A minibinder for a bacterial DUF3244 domain-containing protein

The surface our binder covers is a patch of strands and loops on a bacterial DUF3244 domain-containing protein, together with part of its N-terminal segment. It mixes hydrophobic side chains with charges of both signs. The structures and outcomes we discuss are computed, so treat them as plausible predictions that no experiment has checked.

Here is the target: MKKLFTILMLSFVMFAGSNIIKAQSCDMLYFCVKYDGKEVDCADRFTTGKITVMAKLSKPVYFTKVTVQADKYNPREGKFEYYKDYEFDTDSDMTYIYFKDIEFNDKGIYRVFLLDPEKNTITSALVEITN

And here is the starting binder, a helical protein of 86 residues: SEELREEAIEYLIENFSDDELLSLIMRLLRFARKHPIVDLEEAFRKFIRFLTPEDREEIEEMAPDPEEQRQLFYAMVIAHPELVQQ

The binder's second helix lies across the target's Tyr73, Ile109 and Leu126. Its first helix reaches the target's N-terminus and the region around Arg76, while its C-terminal end sits by the target's Phe80. Each trial makes one or more substitutions in the best binder so far, which we call the incumbent, and is compared with it.

1. We begin with R33L, and predicted binding is much weaker. Arg33, in the binder's second helix, forms a salt bridge with the target's Asp44, hydrogen-bonds to the backbone of Leu126 and packs against both. Leucine has neither the charge nor the side-chain hydrogen-bond donors for that job, which probably explains why the variant finds no reliable placement.

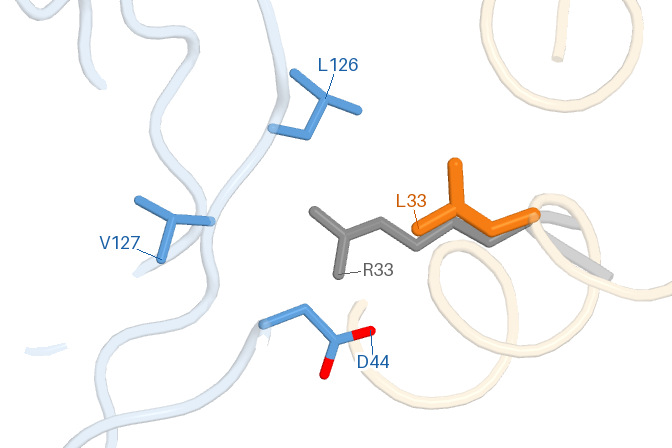
R33L, overlaid on the earlier pose near Asp44, Leu126 and Val127, with the old side chain gray, the new one orange and target residues blue. Throughout, dashed lines are the polar contacts of just the one model drawn; the text counts only contacts that most of the models share.

2. With D18I, predicted affinity decreases sharply. The binder's Asp18, also in the second helix, makes a salt bridge with the target's Arg76. Isoleucine leaves that positive charge without its partner, and the model can no longer position the binder with confidence. The pairing appears to be an anchor.

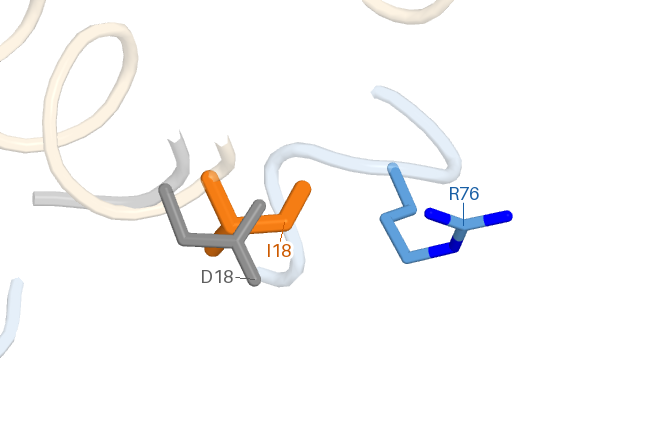
D18I beside the target's Arg76.

3. Together, I25K, R30M, A75D and E82L rank far lower. The binder's Ile25 rests on the target's Tyr73, Pro75 and Ile109, an awkward place for lysine's charge. Binder Arg30 lies against target Arg45, binder Glu82 pairs with target Arg111 and packs on Phe80, and binder Ala75 has no lasting contact. No dependable pose emerges, and we cannot apportion the blame.

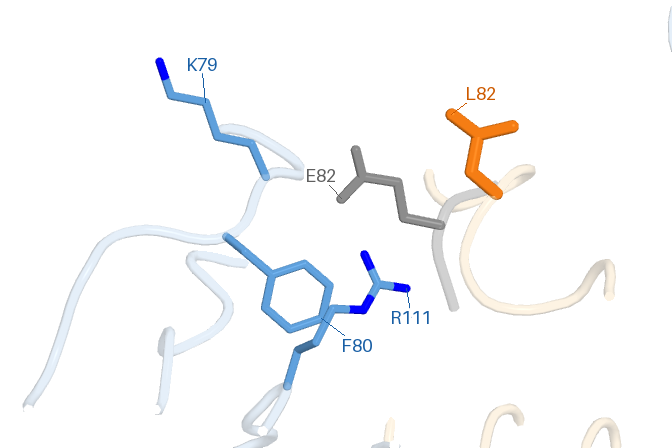
E82L, overlaid on the earlier pose near the target's Lys79, Phe80 and Arg111.

4. The variant carrying E14I, L29I and Q71E is predicted to bind more weakly. Replacing the binder's Glu14 removes a salt bridge to the target's Lys3. At binder position 29, isoleucine keeps the target's Leu126 but loses Ile109, while the new Glu71, in the fifth helix, packs against the target's Ile7. The binder shifts, and the lost contacts may outweigh the gains.

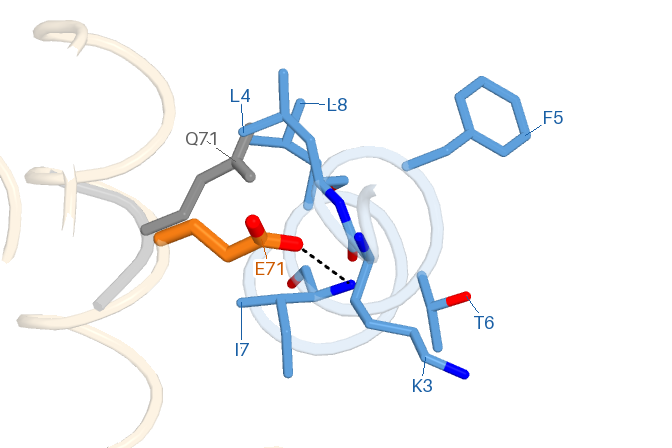
Q71E beside the target's segment from Lys3 to Leu8.

5. Next come E7T, I9Y, L29F and Q71R, and predicted affinity decreases. The binder's new Tyr9 packs along the target's Arg76, Glu77 and Gly78 and hydrogen-bonds to the Arg76 backbone, and its Phe29 additionally reaches Glu128. Binder positions 7 and 71 lose their faint contacts. But the pose moves, separating binder Ile25 from target Ile109 and loosening the hold on the target's N-terminus. Local gains may be paid for elsewhere.

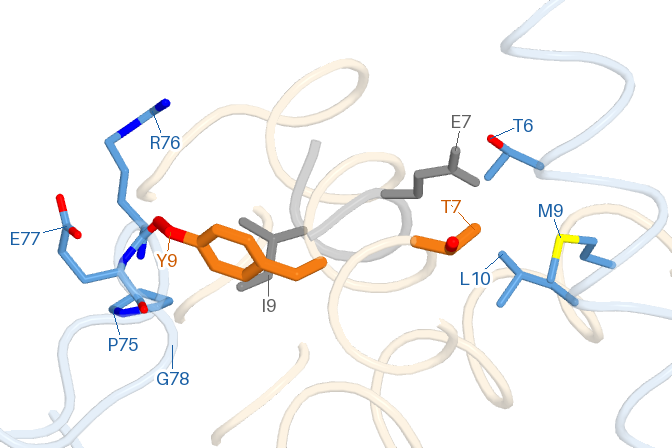
I9Y and E7T with target residues including Thr6, Arg76, Glu77 and Gly78.

6. Combining R5H, A8V, L29I and R33M makes predicted binding far weaker, with no trustworthy pose. The binder's Arg5 had hydrogen-bonded to the target's Glu77 backbone, its Leu29 lay on Ile109 and Leu126, and its Ala8 had no steady partner. Methionine cannot replace the salt bridge from binder Arg33 to target Asp44, which, given the first trial, could be explanation enough.

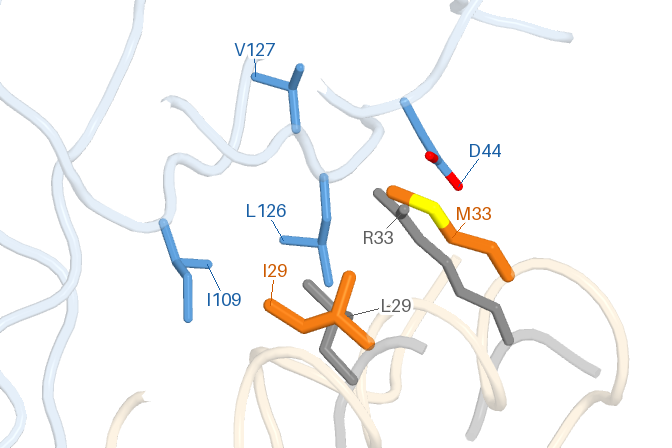
R33M and L29I near the target's Asp44, Ile109, Leu126 and Val127.

7. The single substitution I13R is predicted to bind more tightly. Isoleucine at this first-helix position simply packs against the target's Arg76. Arginine keeps that packing, adds hydrogen bonding with the Arg76 backbone and forms a salt bridge with the target's Glu77. These polar contacts seem to outweigh the nearness of two positive charges and a lost contact between binder Tyr11 and target Leu4. This becomes the incumbent.

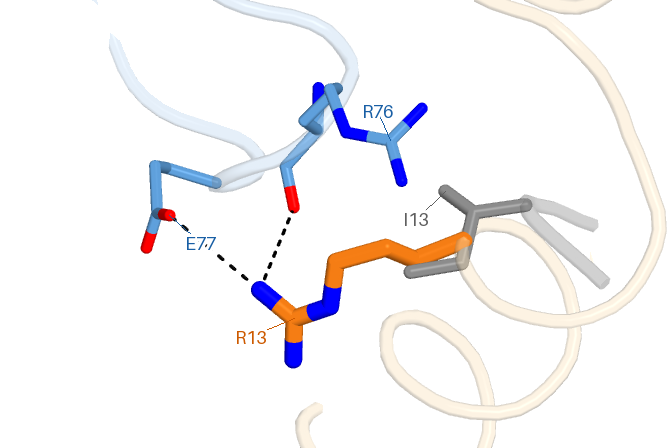
I13R beside the target's Arg76 and Glu77.

8. With N15Q, L29G and Q71F, predicted binding is about the same. The binder's new Phe71 packs against the target's Phe5, Thr6 and Met9, whereas Gly29 gives up Ile109 and only grazes Leu126. Binder position 15 still just brushes the target's Lys2. As the pose adjusts, binder Leu22 picks up target Tyr73 and Ile109, so gains and losses may cancel. We keep the incumbent.

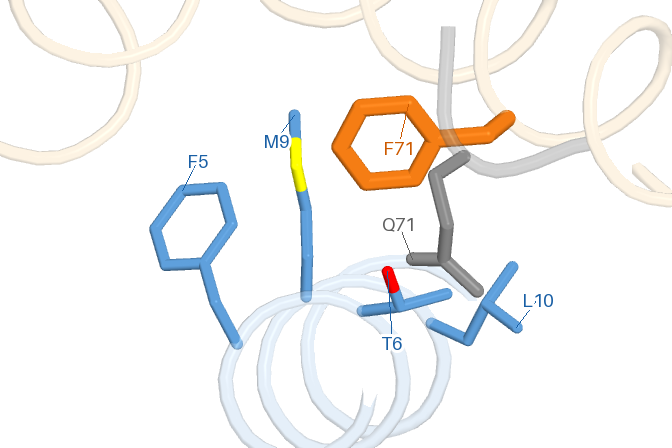
Q71F near the target's Phe5, Thr6, Met9 and Leu10.

9. The set L4D, I37V, I78V and E82R ranks much lower and yields no convincing complex. The binder's Leu4 and Ile37 have no steady contact here, and its Ile78 only skims the target's Phe15. The natural suspect is binder position 82, in the sixth helix, where arginine would turn a salt bridge with the target's Arg111 into a repulsion.

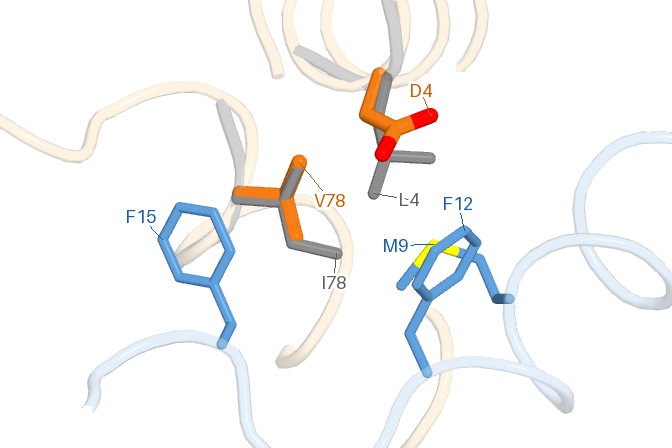
L4D and I78V, overlaid on the earlier pose near the target's Met9, Phe12 and Phe15.

10. For L4E, E7Q, H35F and I37V, predicted affinity increases. None of these binder positions, two in the first helix and two in a loop, holds a steady contact before or after. The pose shifts, and binder Arg5 gains a hydrogen bond to the target's Glu77 backbone, but the contacts leave the improvement largely unexplained. All four pass into the new incumbent.

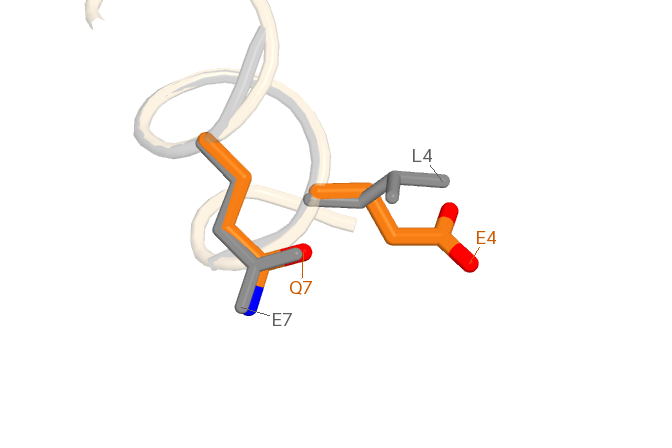
L4E and E7Q, with the old binder overlaid on the new pose and no target residue close enough to draw.

11. Introducing R5Q, E42Q and K46L leaves predicted binding much weaker. The binder's Arg5 hydrogen-bonds to the target backbone at Glu77 and Gly78, and the shorter glutamine keeps only Gly78. The binder moves, and its Asp18 stops packing against target Arg76. Positions 42 and 46, in the binder's third helix, make no lasting target contact, though they could affect the fold.

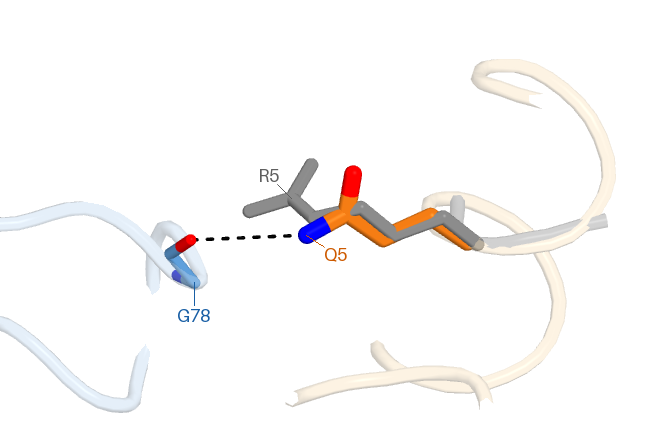
R5Q near the target's Gly78, with the old binder overlaid on the new pose.

12. A binder with L29F, E42Q, E82D and L83K is predicted to bind far more weakly, and its placement is uncertain. Its Leu83 had rested on the target's Tyr73, Phe80 and Ile109, a hydrophobic patch unlikely to welcome lysine. Aspartate at binder position 82 may fall short of target Arg111, and phenylalanine at 29 puts more bulk beside target Ile109. Position 42 has no steady target contact to lose.

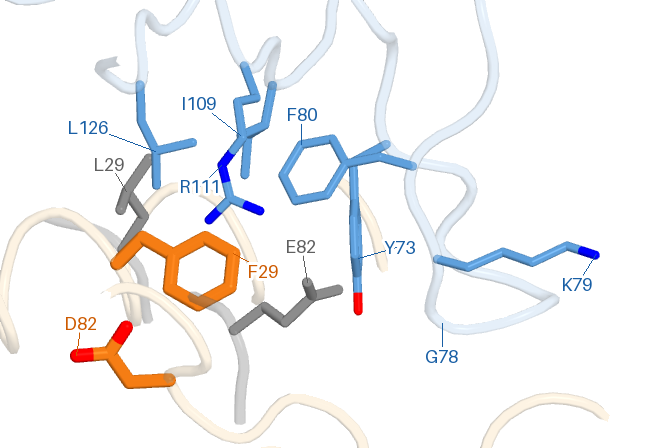
L29F and E82D, overlaid on the earlier pose near target residues including Phe80, Ile109, Arg111 and Leu126.

13. Predicted affinity decreases steeply with I25V, M26Y, R30Y and A79L, and no clear pose remains. The binder's Met26 fits against the target's Gly108, Ile109 and Glu128, where a rigid ring may be hard to accommodate. Valine trims the packing side chain at binder position 25, and tyrosine at 30 removes a salt bridge that the incumbent makes with target Glu128. Binder Ala79 had only grazed target Tyr73.

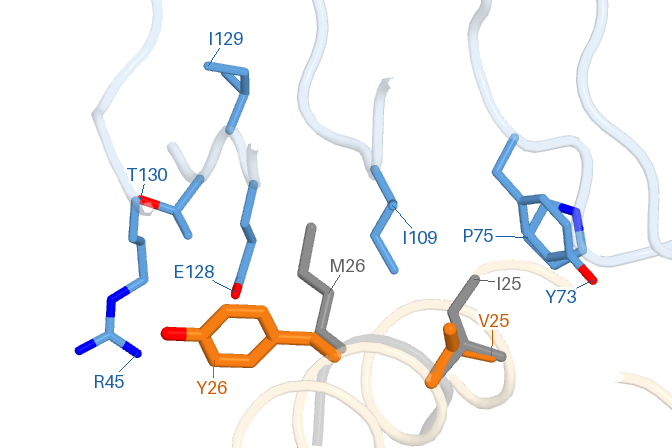
M26Y and I25V, overlaid on the earlier pose near target residues including Tyr73, Pro75, Ile109 and Glu128.

14. Taken together, I25M, R30G, R33F and E82I rank far lower. They strip out the charges with which the binder pairs with the target's Glu128, Asp44 and Arg111, and reshape the side chain lying on Ile109. The model cannot settle on a pose, plausibly because uncharged replacements offer nothing to those charged partners.

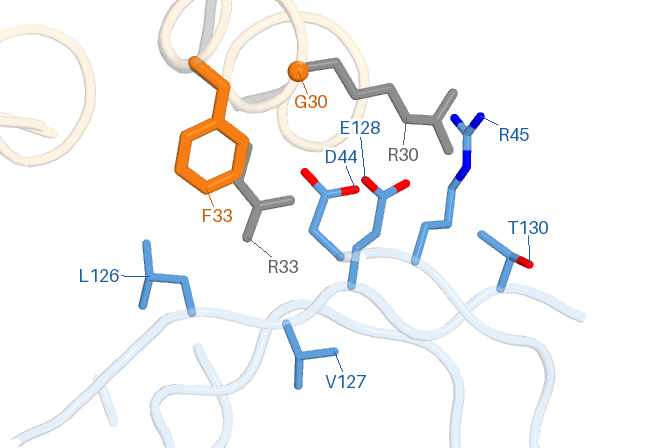
R33F and R30G, overlaid on the earlier pose near target residues including Asp44, Arg45, Leu126 and Glu128.

15. With I25R, D39N, M76F and E82D, predicted binding is much weaker, again without a reliable pose. The binder's Asp39 and Met76 have no steady target partners. Arginine at binder position 25 brings charge to the target's Tyr73, Pro75 and Ile109, while aspartate at 82 shortens the reach toward Arg111. Either could be costly.

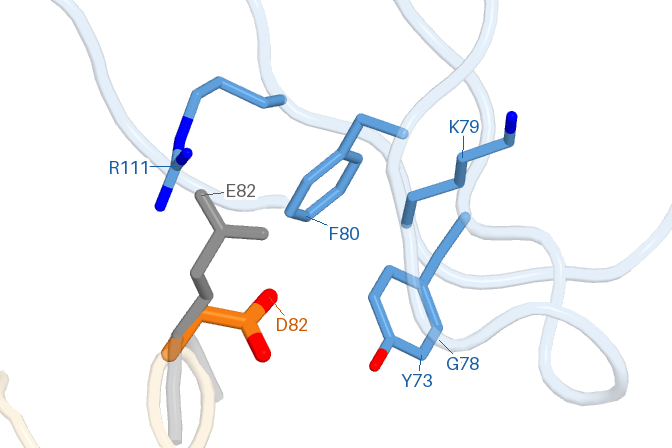
E82D, overlaid on the earlier pose near target residues including Tyr73, Phe80 and Arg111.

16. The combination R5E, R13N, L21V and H80F is predicted to bind much more weakly and cannot be placed securely. Both binder arginines near the target's Glu77 disappear, and one becomes a potentially repulsive acid. Phenylalanine also cannot make the hydrogen bond from the binder's loop residue His80 to the target's Tyr73. Binder Leu21 had only light contact with target Pro75 and Arg76.

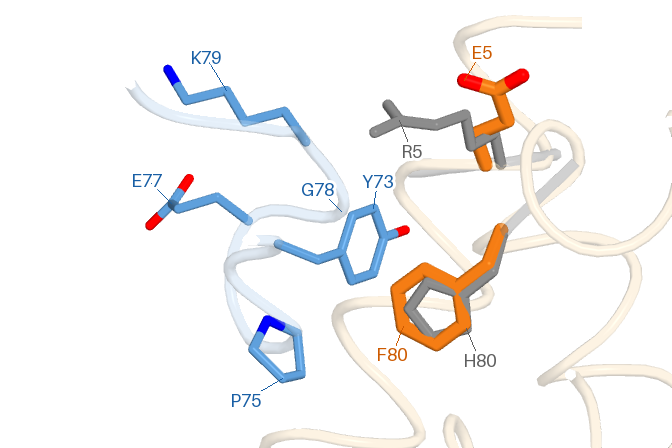
H80F and R5E, overlaid on the earlier pose near target residues including Tyr73, Pro75, Glu77 and Gly78.

17. On its own, L29V ranks far lower. Valine still packs against the target's Ile109, yet contacts vanish elsewhere: binder Arg5 with the target's Glu77 backbone, binder Glu82 with target Arg111, and binder Leu83 with target Ile109. Branching close to the backbone may subtly change how the helix sits. Smaller size alone is a poor explanation, since glycine was tolerated here alongside other substitutions.

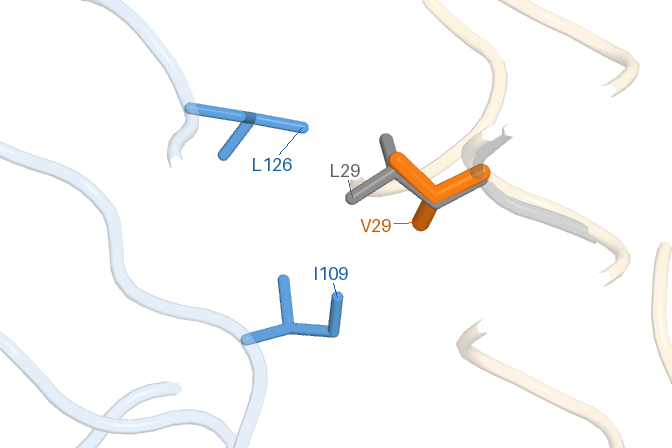
L29V near the target's Ile109 and Leu126, with the old binder overlaid on the new pose.

18. With I9L, Y11F and L83V, predicted binding is stronger. In the binder's first helix, Leu9 turns a glancing contact into packing against the target's Glu77 and Gly78. Phe11 settles against the target's Lys3, Leu4 and Phe5, where the incumbent's tyrosine had no steady contact. Binder Val83 keeps target Tyr73 but gives up Phe80 and Ile109, while binder Met26 gains target Thr130 and binder Gln71 gains target Phe5. Better first-helix packing is a plausible cause, although no substitution is isolated. All three are carried forward.

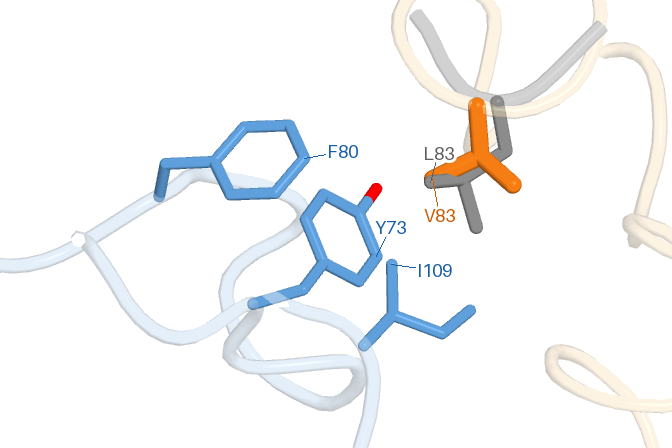
L83V near the target's Tyr73, Phe80 and Ile109, with the old binder overlaid on the new pose.

That incumbent is the best design overall. It carries L4E, E7Q, I9L, Y11F, I13R, H35F, I37V and L83V, ranks far higher than the starting binder and has a confidently predicted interface.

Its sequence is: SEEEREQALEFLRENFSDDELLSLIMRLLRFARKFPVVDLEEAFRKFIRFLTPEDREEIEEMAPDPEEQRQLFYAMVIAHPEVVQQ

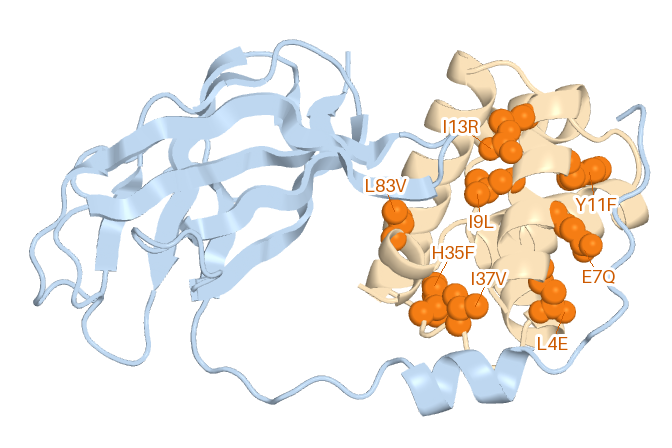
The whole final complex, with the target pale blue, the binder pale orange and side chains that differ from the start as orange spheres.

So what does this target want? The predictions favor a hydrophobic center ringed by matched charges. The clearest evidence, from single substitutions, supports binder Arg33 against target Asp44 and the Leu126 backbone, binder Asp18 against target Arg76, and leucine over valine at binder position 29, on target Ile109. It also supports binder Arg13, which hydrogen-bonds to the target's Arg76 backbone, although its salt bridge to Glu77 is absent from the final model.

Evidence from combined substitutions is less direct. In the center, the predictions favor keeping the binder's Ile25 and Met26 on the surface around target Ile109, and its His80 on target Tyr73. At the rim, they favor binder Glu82 opposite target Arg111, binder Arg30 opposite target Glu128, binder Glu14 opposite target Lys3, and binder Arg5 reaching the target backbone at Gly78. Nonpolar side chains appear to suit binder positions 9, 11 and 83. They argue against trading salt bridges for hydrophobic residues, putting charge at binder positions 25 or 83, and assuming that a conservative substitution is harmless.